The target was an ACB domain-containing protein, with this sequence: MSAQSESFQKAVEDSKKLTSKPGPTELLELYALYKVGTGEDFSKATAPGMFDMKGKAKYNAWKKVAEEDKLTPEAAQAKYVELVEKLKGTYGYDANKVPETVGA

The starting binder was this nanobody, numbered sequentially along its chain: EVQLVESGGGVVQPGGSLRLSCAASGFSISDYVLYWYRQAAGIERELIAAIDIFGVTAYVDSVKGRFTISRDNSENTMYLQMNSLRAEDTGLYYCARDAKPFYDLEENKELIWGQGTLVTVSS

Here is the predicted structure of the unmutated complex.
């Protein structure tokens, strides 16, 4: 497991407090950077079934970051932080926003 | 209220065509993976086609090349174009969506269902 920087941990929290929803491509990029940034091993990922369309999108995004871009966990954490800061500017941010527990 | 309403079913001869519609209300289809299922008498519902928010599709082998799933986000409607219909295609056709939107990336296998439209392929 890779150590997580303080800025990465903050960015993970901030990403849940956007006031508008990012597009699906941006959300998949966040997902993929999170998986690599936390040190998850793509070689052990389970390939999704033929009809698991969301799973296929997630798997392919993770594969791109892990195997094509070949980011280290540290580089993925840095890119995650950068992306969240960009998304806060584009979609709005409210430090006091807390997700509803029932919906979570 | 979330609803999915299928239409376009009917009686058709073998080799014929039908286009099914799945009109959605209470949510935007642009946020969800959508599915077509069918159910013949005495058999469990069978997933036959899926389409994601990017337009990526998947089909079972028995309908591949004959059926086309599509979506029209501006009409909030999904379609199933069925060509070269066969007797074994007879059944109730259901549209469905994932219970959670695509941007909720946690695993989710629950579905929200329509009521079904009957397709009968008979000579």
């Amino acid at each position: 497991m890779s150590a997580q920087s303080e800025s990465f941990q903050k960015a993970v929290e901030d990403s849940k407090k956007l006031t508008s929803k990012p597009g699906p491509t941006e959300l998949l990029e966040l997902y993929a950077l999170y998986k690599v940034g936390t040190g998850e091993d793509f070689s052990k990922a389970t390939a999704p079934g033929m009809f698991d369309m969301k799973g296929k999108a997630k798997y392919n995004a993770w594969k791109k970051v892990a195997e094509e871009d070949k980011l280290t966990p540290e580089a993925a954490q840095a890119k995650y932080v950068e992306l969240v800061e960009k998304l806060k500017g584009t979609y709005g941010y409210d430090a006091n926003k807390v997700p509803e527990t029932v919906g979570a | 209220e979330v609803q999915l309403v299928e239409s376009g079913g009917g009686v058709v001869q073998p080799g014929g065509s039908l286009r099914l519609s799945c009109a959605a209300s209470g949510f935007s289809i642009s946020d969800y993976v959508l599915y077509w299922y069918r159910q013949a008498a005495g058999i469990e519902r069978e997933l036959i086609a899926a389409i994601d928010i990017f337009g990526v599709t998947a089909y079972v082998d028995s309908v591949k090349g004959r059926f086309t799933i599509s979506r029209d986000n501006s009409e909030n409607t999904m379609y199933l174009q069925m060509n070269s219909l066969r007797a074994e295609d007879t059944g109730l056709y259901y549209c469905a969506r994932d219970a959670k939107p695509f941007y909720d990336l946690e695993e989710n296998k629950e579905l929200i269902w329509g009521q079904g439209t009957l397709v009968t392929v008979s000579s």

Every verdict on binding here comes from assessing predicted structures, so both the contacts and the outcomes were computed, not measured.

The first mutant carried two swaps in the binder's CDR3 loop, F to E at position 102 and D to Y at position 104. F102 had rested against target P24, K54 and A57, while D104 had made a backbone hydrogen bond to K54. The modelled interaction got weaker, so the starting sequence remained the working design. E102 formed a salt bridge with target K21 and Y104 a backbone hydrogen bond to target K58, but the pose shifted, and binder F54 lost target P24. The new polar contacts may not have repaid the lost aromatic packing, though either swap could have been responsible.

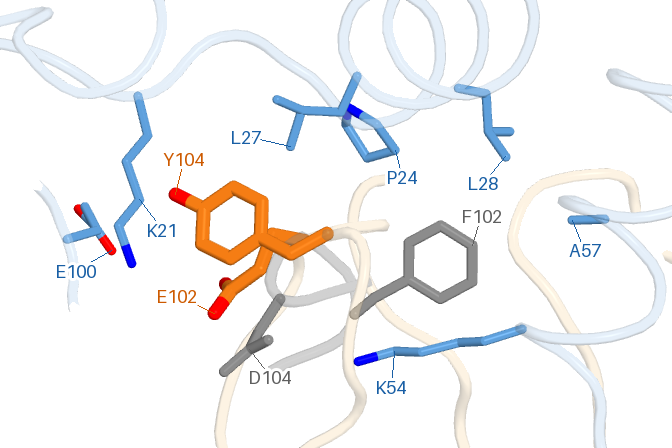
F to E at position 102 and D to Y at position 104, with old side chains gray, new ones orange, and target residues including K21, P24 and K54 blue. The close-ups each come from a single predicted structure, whose polar contacts are dashed; the text follows the consensus of the predictions, so the two can differ.

Next came D to R at position 52, in CDR2, where the aspartate had lain against target M53. Predicted affinity was far lower, and the swap was dropped. The mutant could not be placed reliably on the target. Perhaps a long, positive side chain did not fit where a short, negative one had been, close to several target lysines.

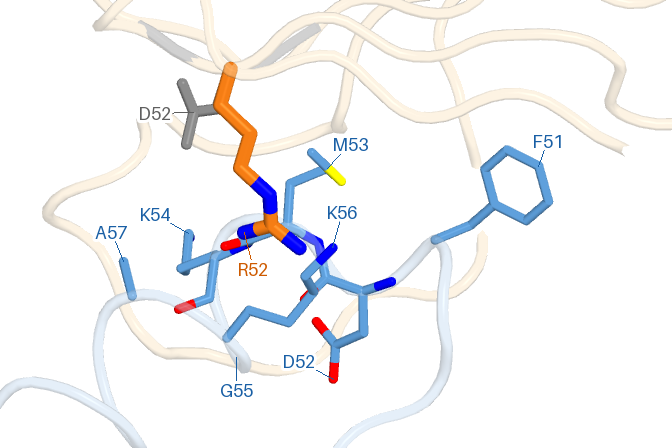
D to R at position 52, with the mutant laid onto the earlier pose beside target F51, M53, K54 and K56.

One residue along, I to E at position 53 replaced a side chain that had touched target P24. Computed binding went down, and the isoleucine stayed. Again the pose was uncertain, but a proline ring offers a carboxylate little in return for shedding its water, which could explain the loss.

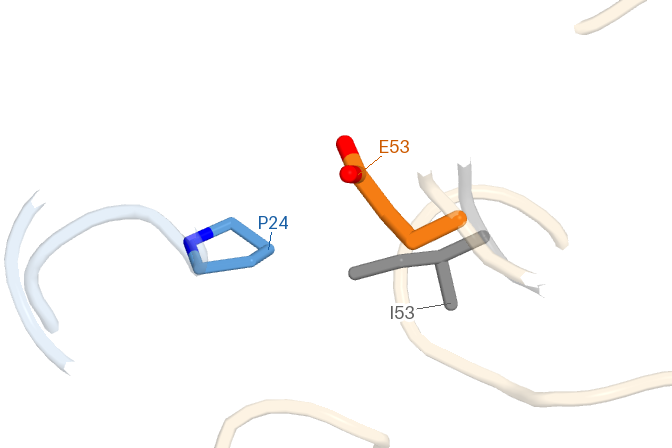
I to E at position 53, next to target P24.

The next mutant combined F to I at position 27, in CDR1, with I to V at position 53. F27 had made no lasting contact with the target, whereas I53 had leaned on target P24. The modelled interface improved, and this became the working design. I27 also stayed off the target, V53 kept the proline contact, and binder E106 gained a backbone hydrogen bond to target K54. A smaller hydrophobic residue may have let the loops settle better, but neither swap could take the credit alone.

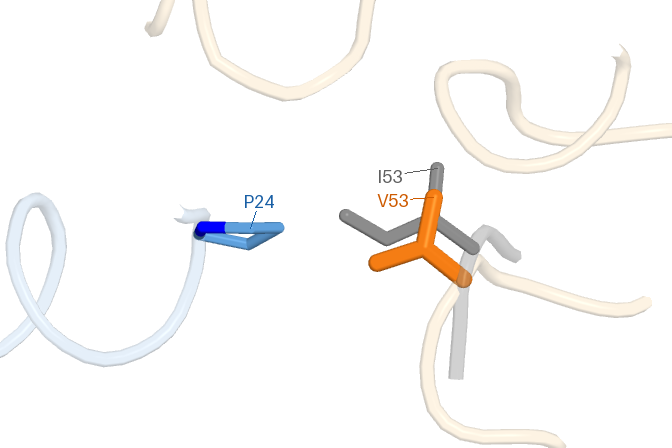
I to V at position 53, next to target P24.

Then came E to Y at position 106, the CDR3 residue that had just acquired that backbone bond to target K54. The swap was predicted to weaken binding and was not kept. The tyrosine lacked the bond and only grazed target K58 and A104, suggesting that the bulky ring disturbed the loop without finding a useful surface of its own.

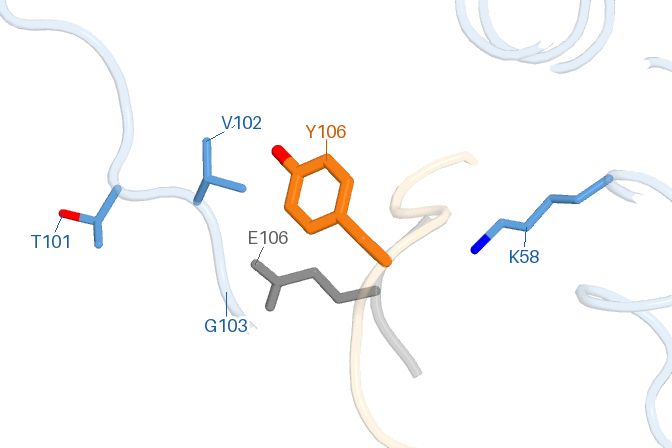
E to Y at position 106, with target K58, T101, V102 and G103.

In the same loop, Y to R at position 103 replaced a ring that had sat against target K21 and L27. Computed binding went up, and the arginine joined the working design. It kept both contacts and also reached target P24. Arginine beside lysine might seem unpromising, but both have long hydrocarbon stems, and the flexible side chain probably followed this surface more closely than the ring had.

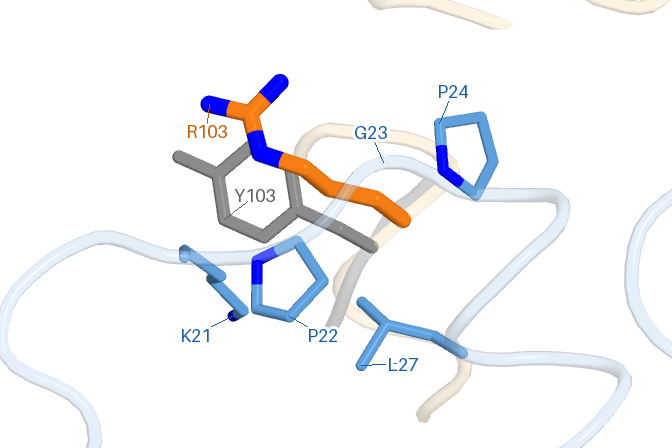
Y to R at position 103, with target K21, P22, G23, P24 and L27.

Another pair followed: I to F at position 27, restoring the original residue, and V to I at position 56, in CDR2. I27 had had no regular target partner, and V56 had touched target M53. Predicted affinity was about the same, and neither swap was adopted. F27 stayed off the target and I56 still met M53, while binder V60 lost target F51. This hinted that V53 had mattered more than I27 in the earlier gain, although the two swaps here could have cancelled out.

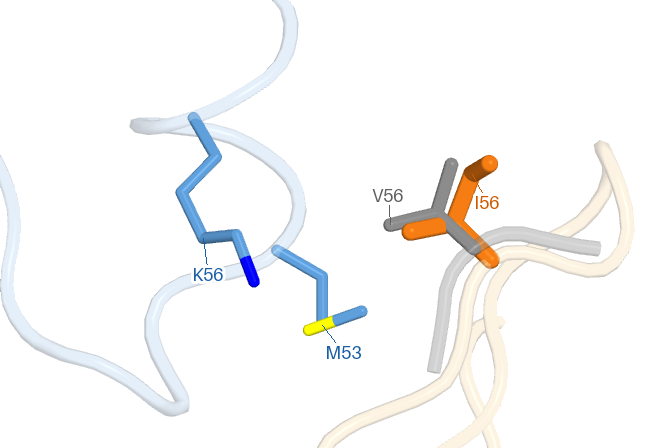
V to I at position 56, near target M53 and K56.

With F to T at position 54, CDR2 gave up a ring that had spanned target P24 and L28. The modelled interface deteriorated sharply, so the phenylalanine was retained. Threonine made no persistent contact with the target, and was presumably too short to reach this hydrophobic face of the helix.

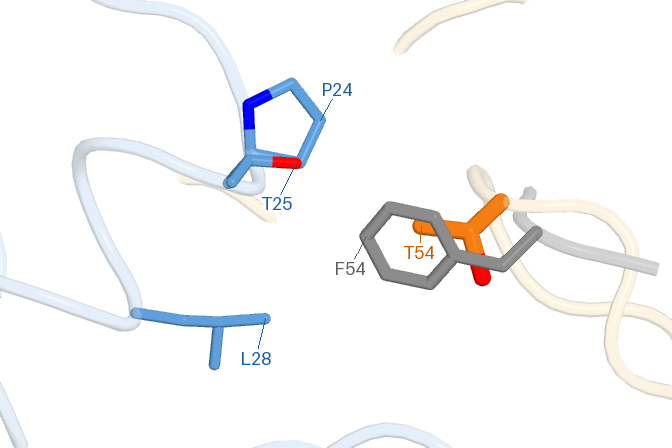
F to T at position 54, with target P24, T25 and L28.

Further along CDR2 was A to V at position 58. In the working design, this alanine had nestled against target M50 and F51. The modelled interaction got weaker, and the swap was set aside. Valine touched both residues and target M53 as well, but binder A50 lost target F51 and binder L105 lost target L28. The extra bulk seemed to prop the two surfaces apart, gaining a local contact at the expense of others.

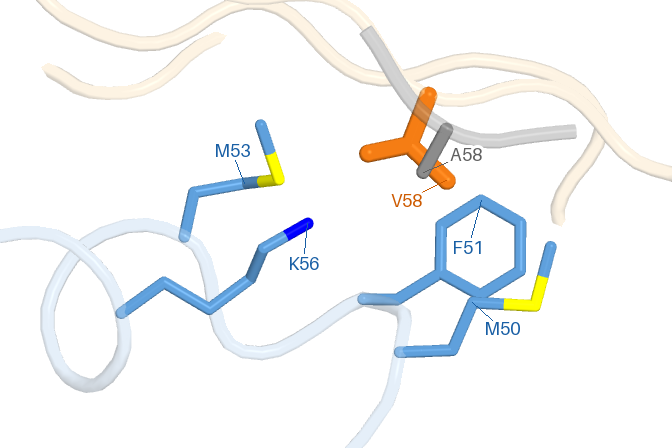
A to V at position 58, among target M50, F51, M53 and K56.

Back in CDR3, D to N at position 104 removed the charge from a residue that by now only brushed target K54. Computed binding held roughly steady, and the working design kept its aspartate. Asparagine made a backbone hydrogen bond to K54. The negative charge therefore appeared dispensable, even beside a lysine, at least when the side chain kept its shape.

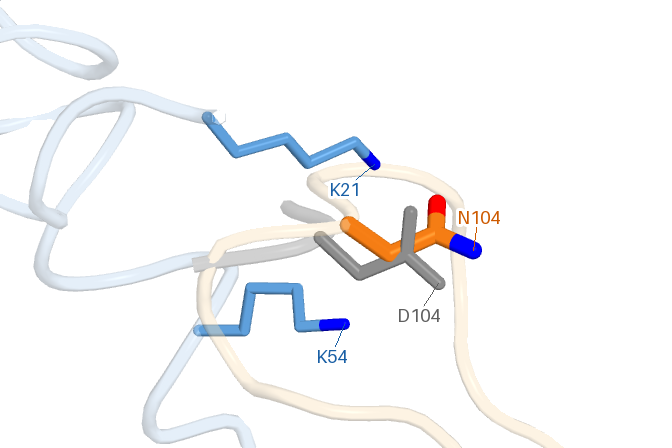
D to N at position 104, with target K21 and K54.

The next mutant paired F to Y at position 54 with R to N at position 103. F54 had covered target P24 and L28, and R103 had run along target K21, P24 and L27. The modelled interaction was about as strong as before, and neither swap was carried forward. Y54 kept L28 and hydrogen bonded to target T25, including its backbone. N103 lay against target K21, G23 and P24, with hydrogen bonds to K21 and the backbone of P22. New polar bonds may have balanced lost hydrophobic contacts, though the separate effects were unknown.

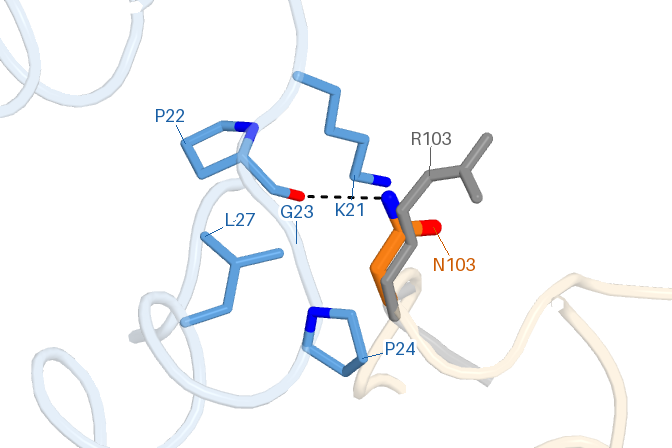
R to N at position 103, beside target K21, P22, G23, P24 and L27.

A single swap, F to S at position 54, again replaced the ring lying across target P24 and L28. It was predicted to weaken binding greatly and was discarded. Like threonine, serine found no stable partner. Tyrosine had been tolerated in its double mutant, so the likely problem was the missing ring more than the added hydroxyl.

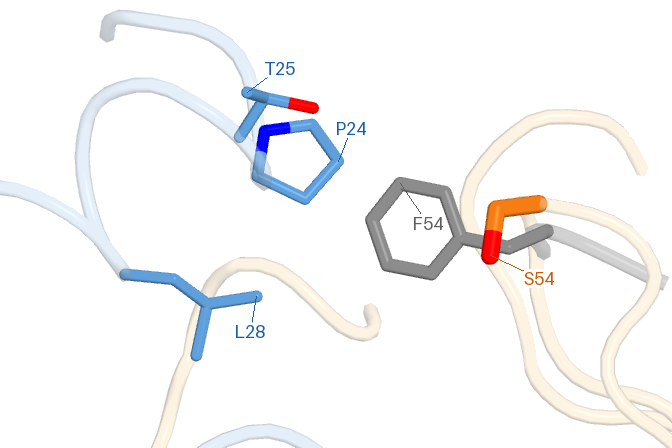
F to S at position 54, with target P24, T25 and L28.

Two CDR3 swaps then came together, K to F at position 100 and D to T at position 104. Both old residues had made only glancing contact with target K54. Predicted affinity was lower, leaving the working design unchanged. F100 still only skimmed that lysine, and T104 hydrogen bonded to it. These contacts did not explain the decline, which could not be pinned on either swap.

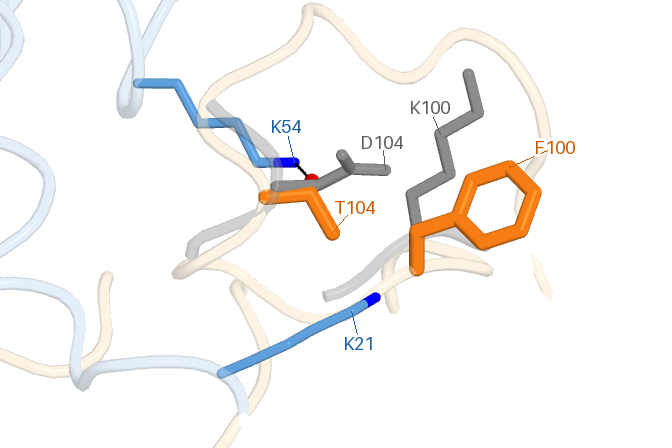
K to F at position 100 and D to T at position 104, with target K21 and K54.

E to P at position 107 altered a CDR3 residue that had had no consistent contact with the target. The modelled interface was essentially as good as before, and the glutamate stayed. Proline did not engage the target either. Since proline restricts the backbone, this part of the loop apparently tolerated both stiffening and the loss of a charge.

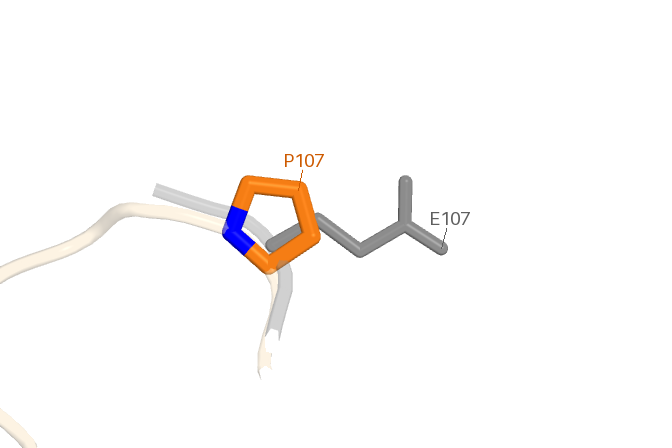
E to P at position 107, with no target residue near enough to draw.

Near the base of CDR3, D to Q at position 98 changed another residue in light contact with target K54. Computed binding hardly moved, and the swap was left behind. Glutamine hydrogen bonded to K54, but binder E106 lost its backbone bond to the same lysine, so one interaction may simply have replaced another.

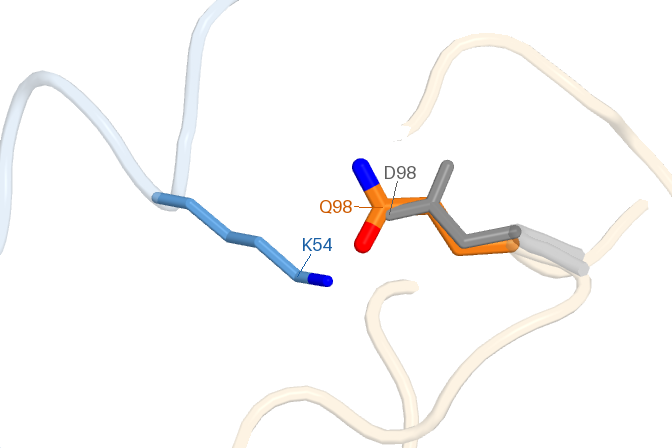
D to Q at position 98, beside target K54.

Over in CDR1, S to D at position 30 put a charge where the serine had made no sustained target contact. The modelled interaction got stronger, and this mutant became the working design. The aspartate did not engage the target either, yet binder R103 gained hydrogen bonds to the backbone of target K21 and P22, along with packing against G23. An indirect effect on loop position, or a distant attraction to the site's lysines, was plausible, but the contacts did not reveal the cause.

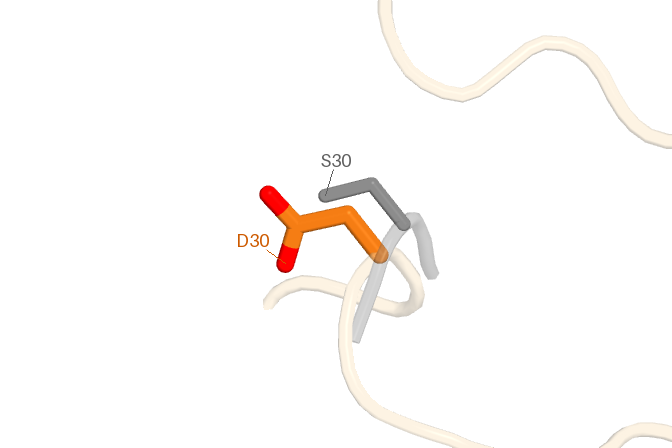
S to D at position 30, with no target residue near enough to draw.

T to M at position 57, in CDR2, arrived together with L to D at position 105, in CDR3. T57 had only brushed target M53, while L105 had pressed against target L27, L28 and K58 and made a backbone hydrogen bond to K58. Computed binding went down steeply, and both swaps were rejected. M57 grazed target M53 and K56, and D105 lost the leucine's contacts, merely skimming target K21 and K54. Binder F102 also lost L28, and the loop's backbone bonds rearranged. Putting a charge against two leucines was the likelier cause, although it was not tested alone.

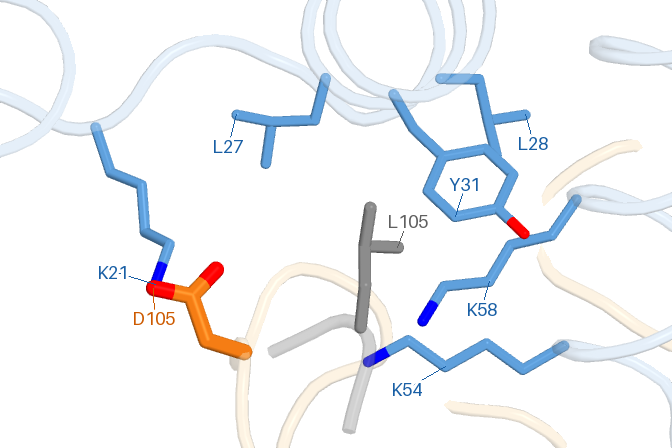
L to D at position 105, with target residues including L27, L28, Y31 and K58.

The best design overall thus carried F to I at position 27, S to D at position 30, I to V at position 53 and Y to R at position 103. Its predicted affinity was far higher than the starting nanobody's, and its interface was modelled with confidence.

Its sequence was: EVQLVESGGGVVQPGGSLRLSCAASGISIDDYVLYWYRQAAGIERELIAAIDVFGVTAYVDSVKGRFTISRDNSENTMYLQMNSLRAEDTGLYYCARDAKPFRDLEENKELIWGQGTLVTVSS

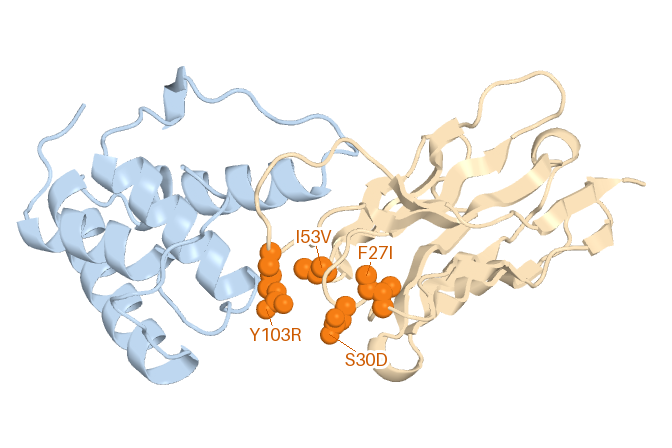
The whole final complex, with the target pale blue, the binder pale orange, and side chains that differ from the start as orange spheres.

So what did this target want from a binder? The predictions favored hydrophobic cover for the helix bearing target P24, L27 and L28: an aromatic ring at binder position 54, a nonpolar residue such as valine at 53 and, judging from paired swaps, F102 and L105. Around target F51 and M53, they favored a close fit from binder V33, L47, A50, D52, V56, A58 and V60, with 52 and 58 kept small.

Along target K21 to P24, the predictions preferred arginine to tyrosine at binder position 103, and aspartate at binder position 30 helped without direct contact. Target K54 and K58 were held through backbone hydrogen bonds from binder P101, D104, L105 and E106, which argued for preserving the shape of CDR3. The swaps to avoid were small polar residues at 54, arginine at 52, extra bulk at 58, tyrosine at 106, and acidic residues at 53 and probably at 102 and 105. A new hydrogen bond or salt bridge did not by itself ensure higher predicted affinity, and every gain came with the hydrophobic contacts largely intact.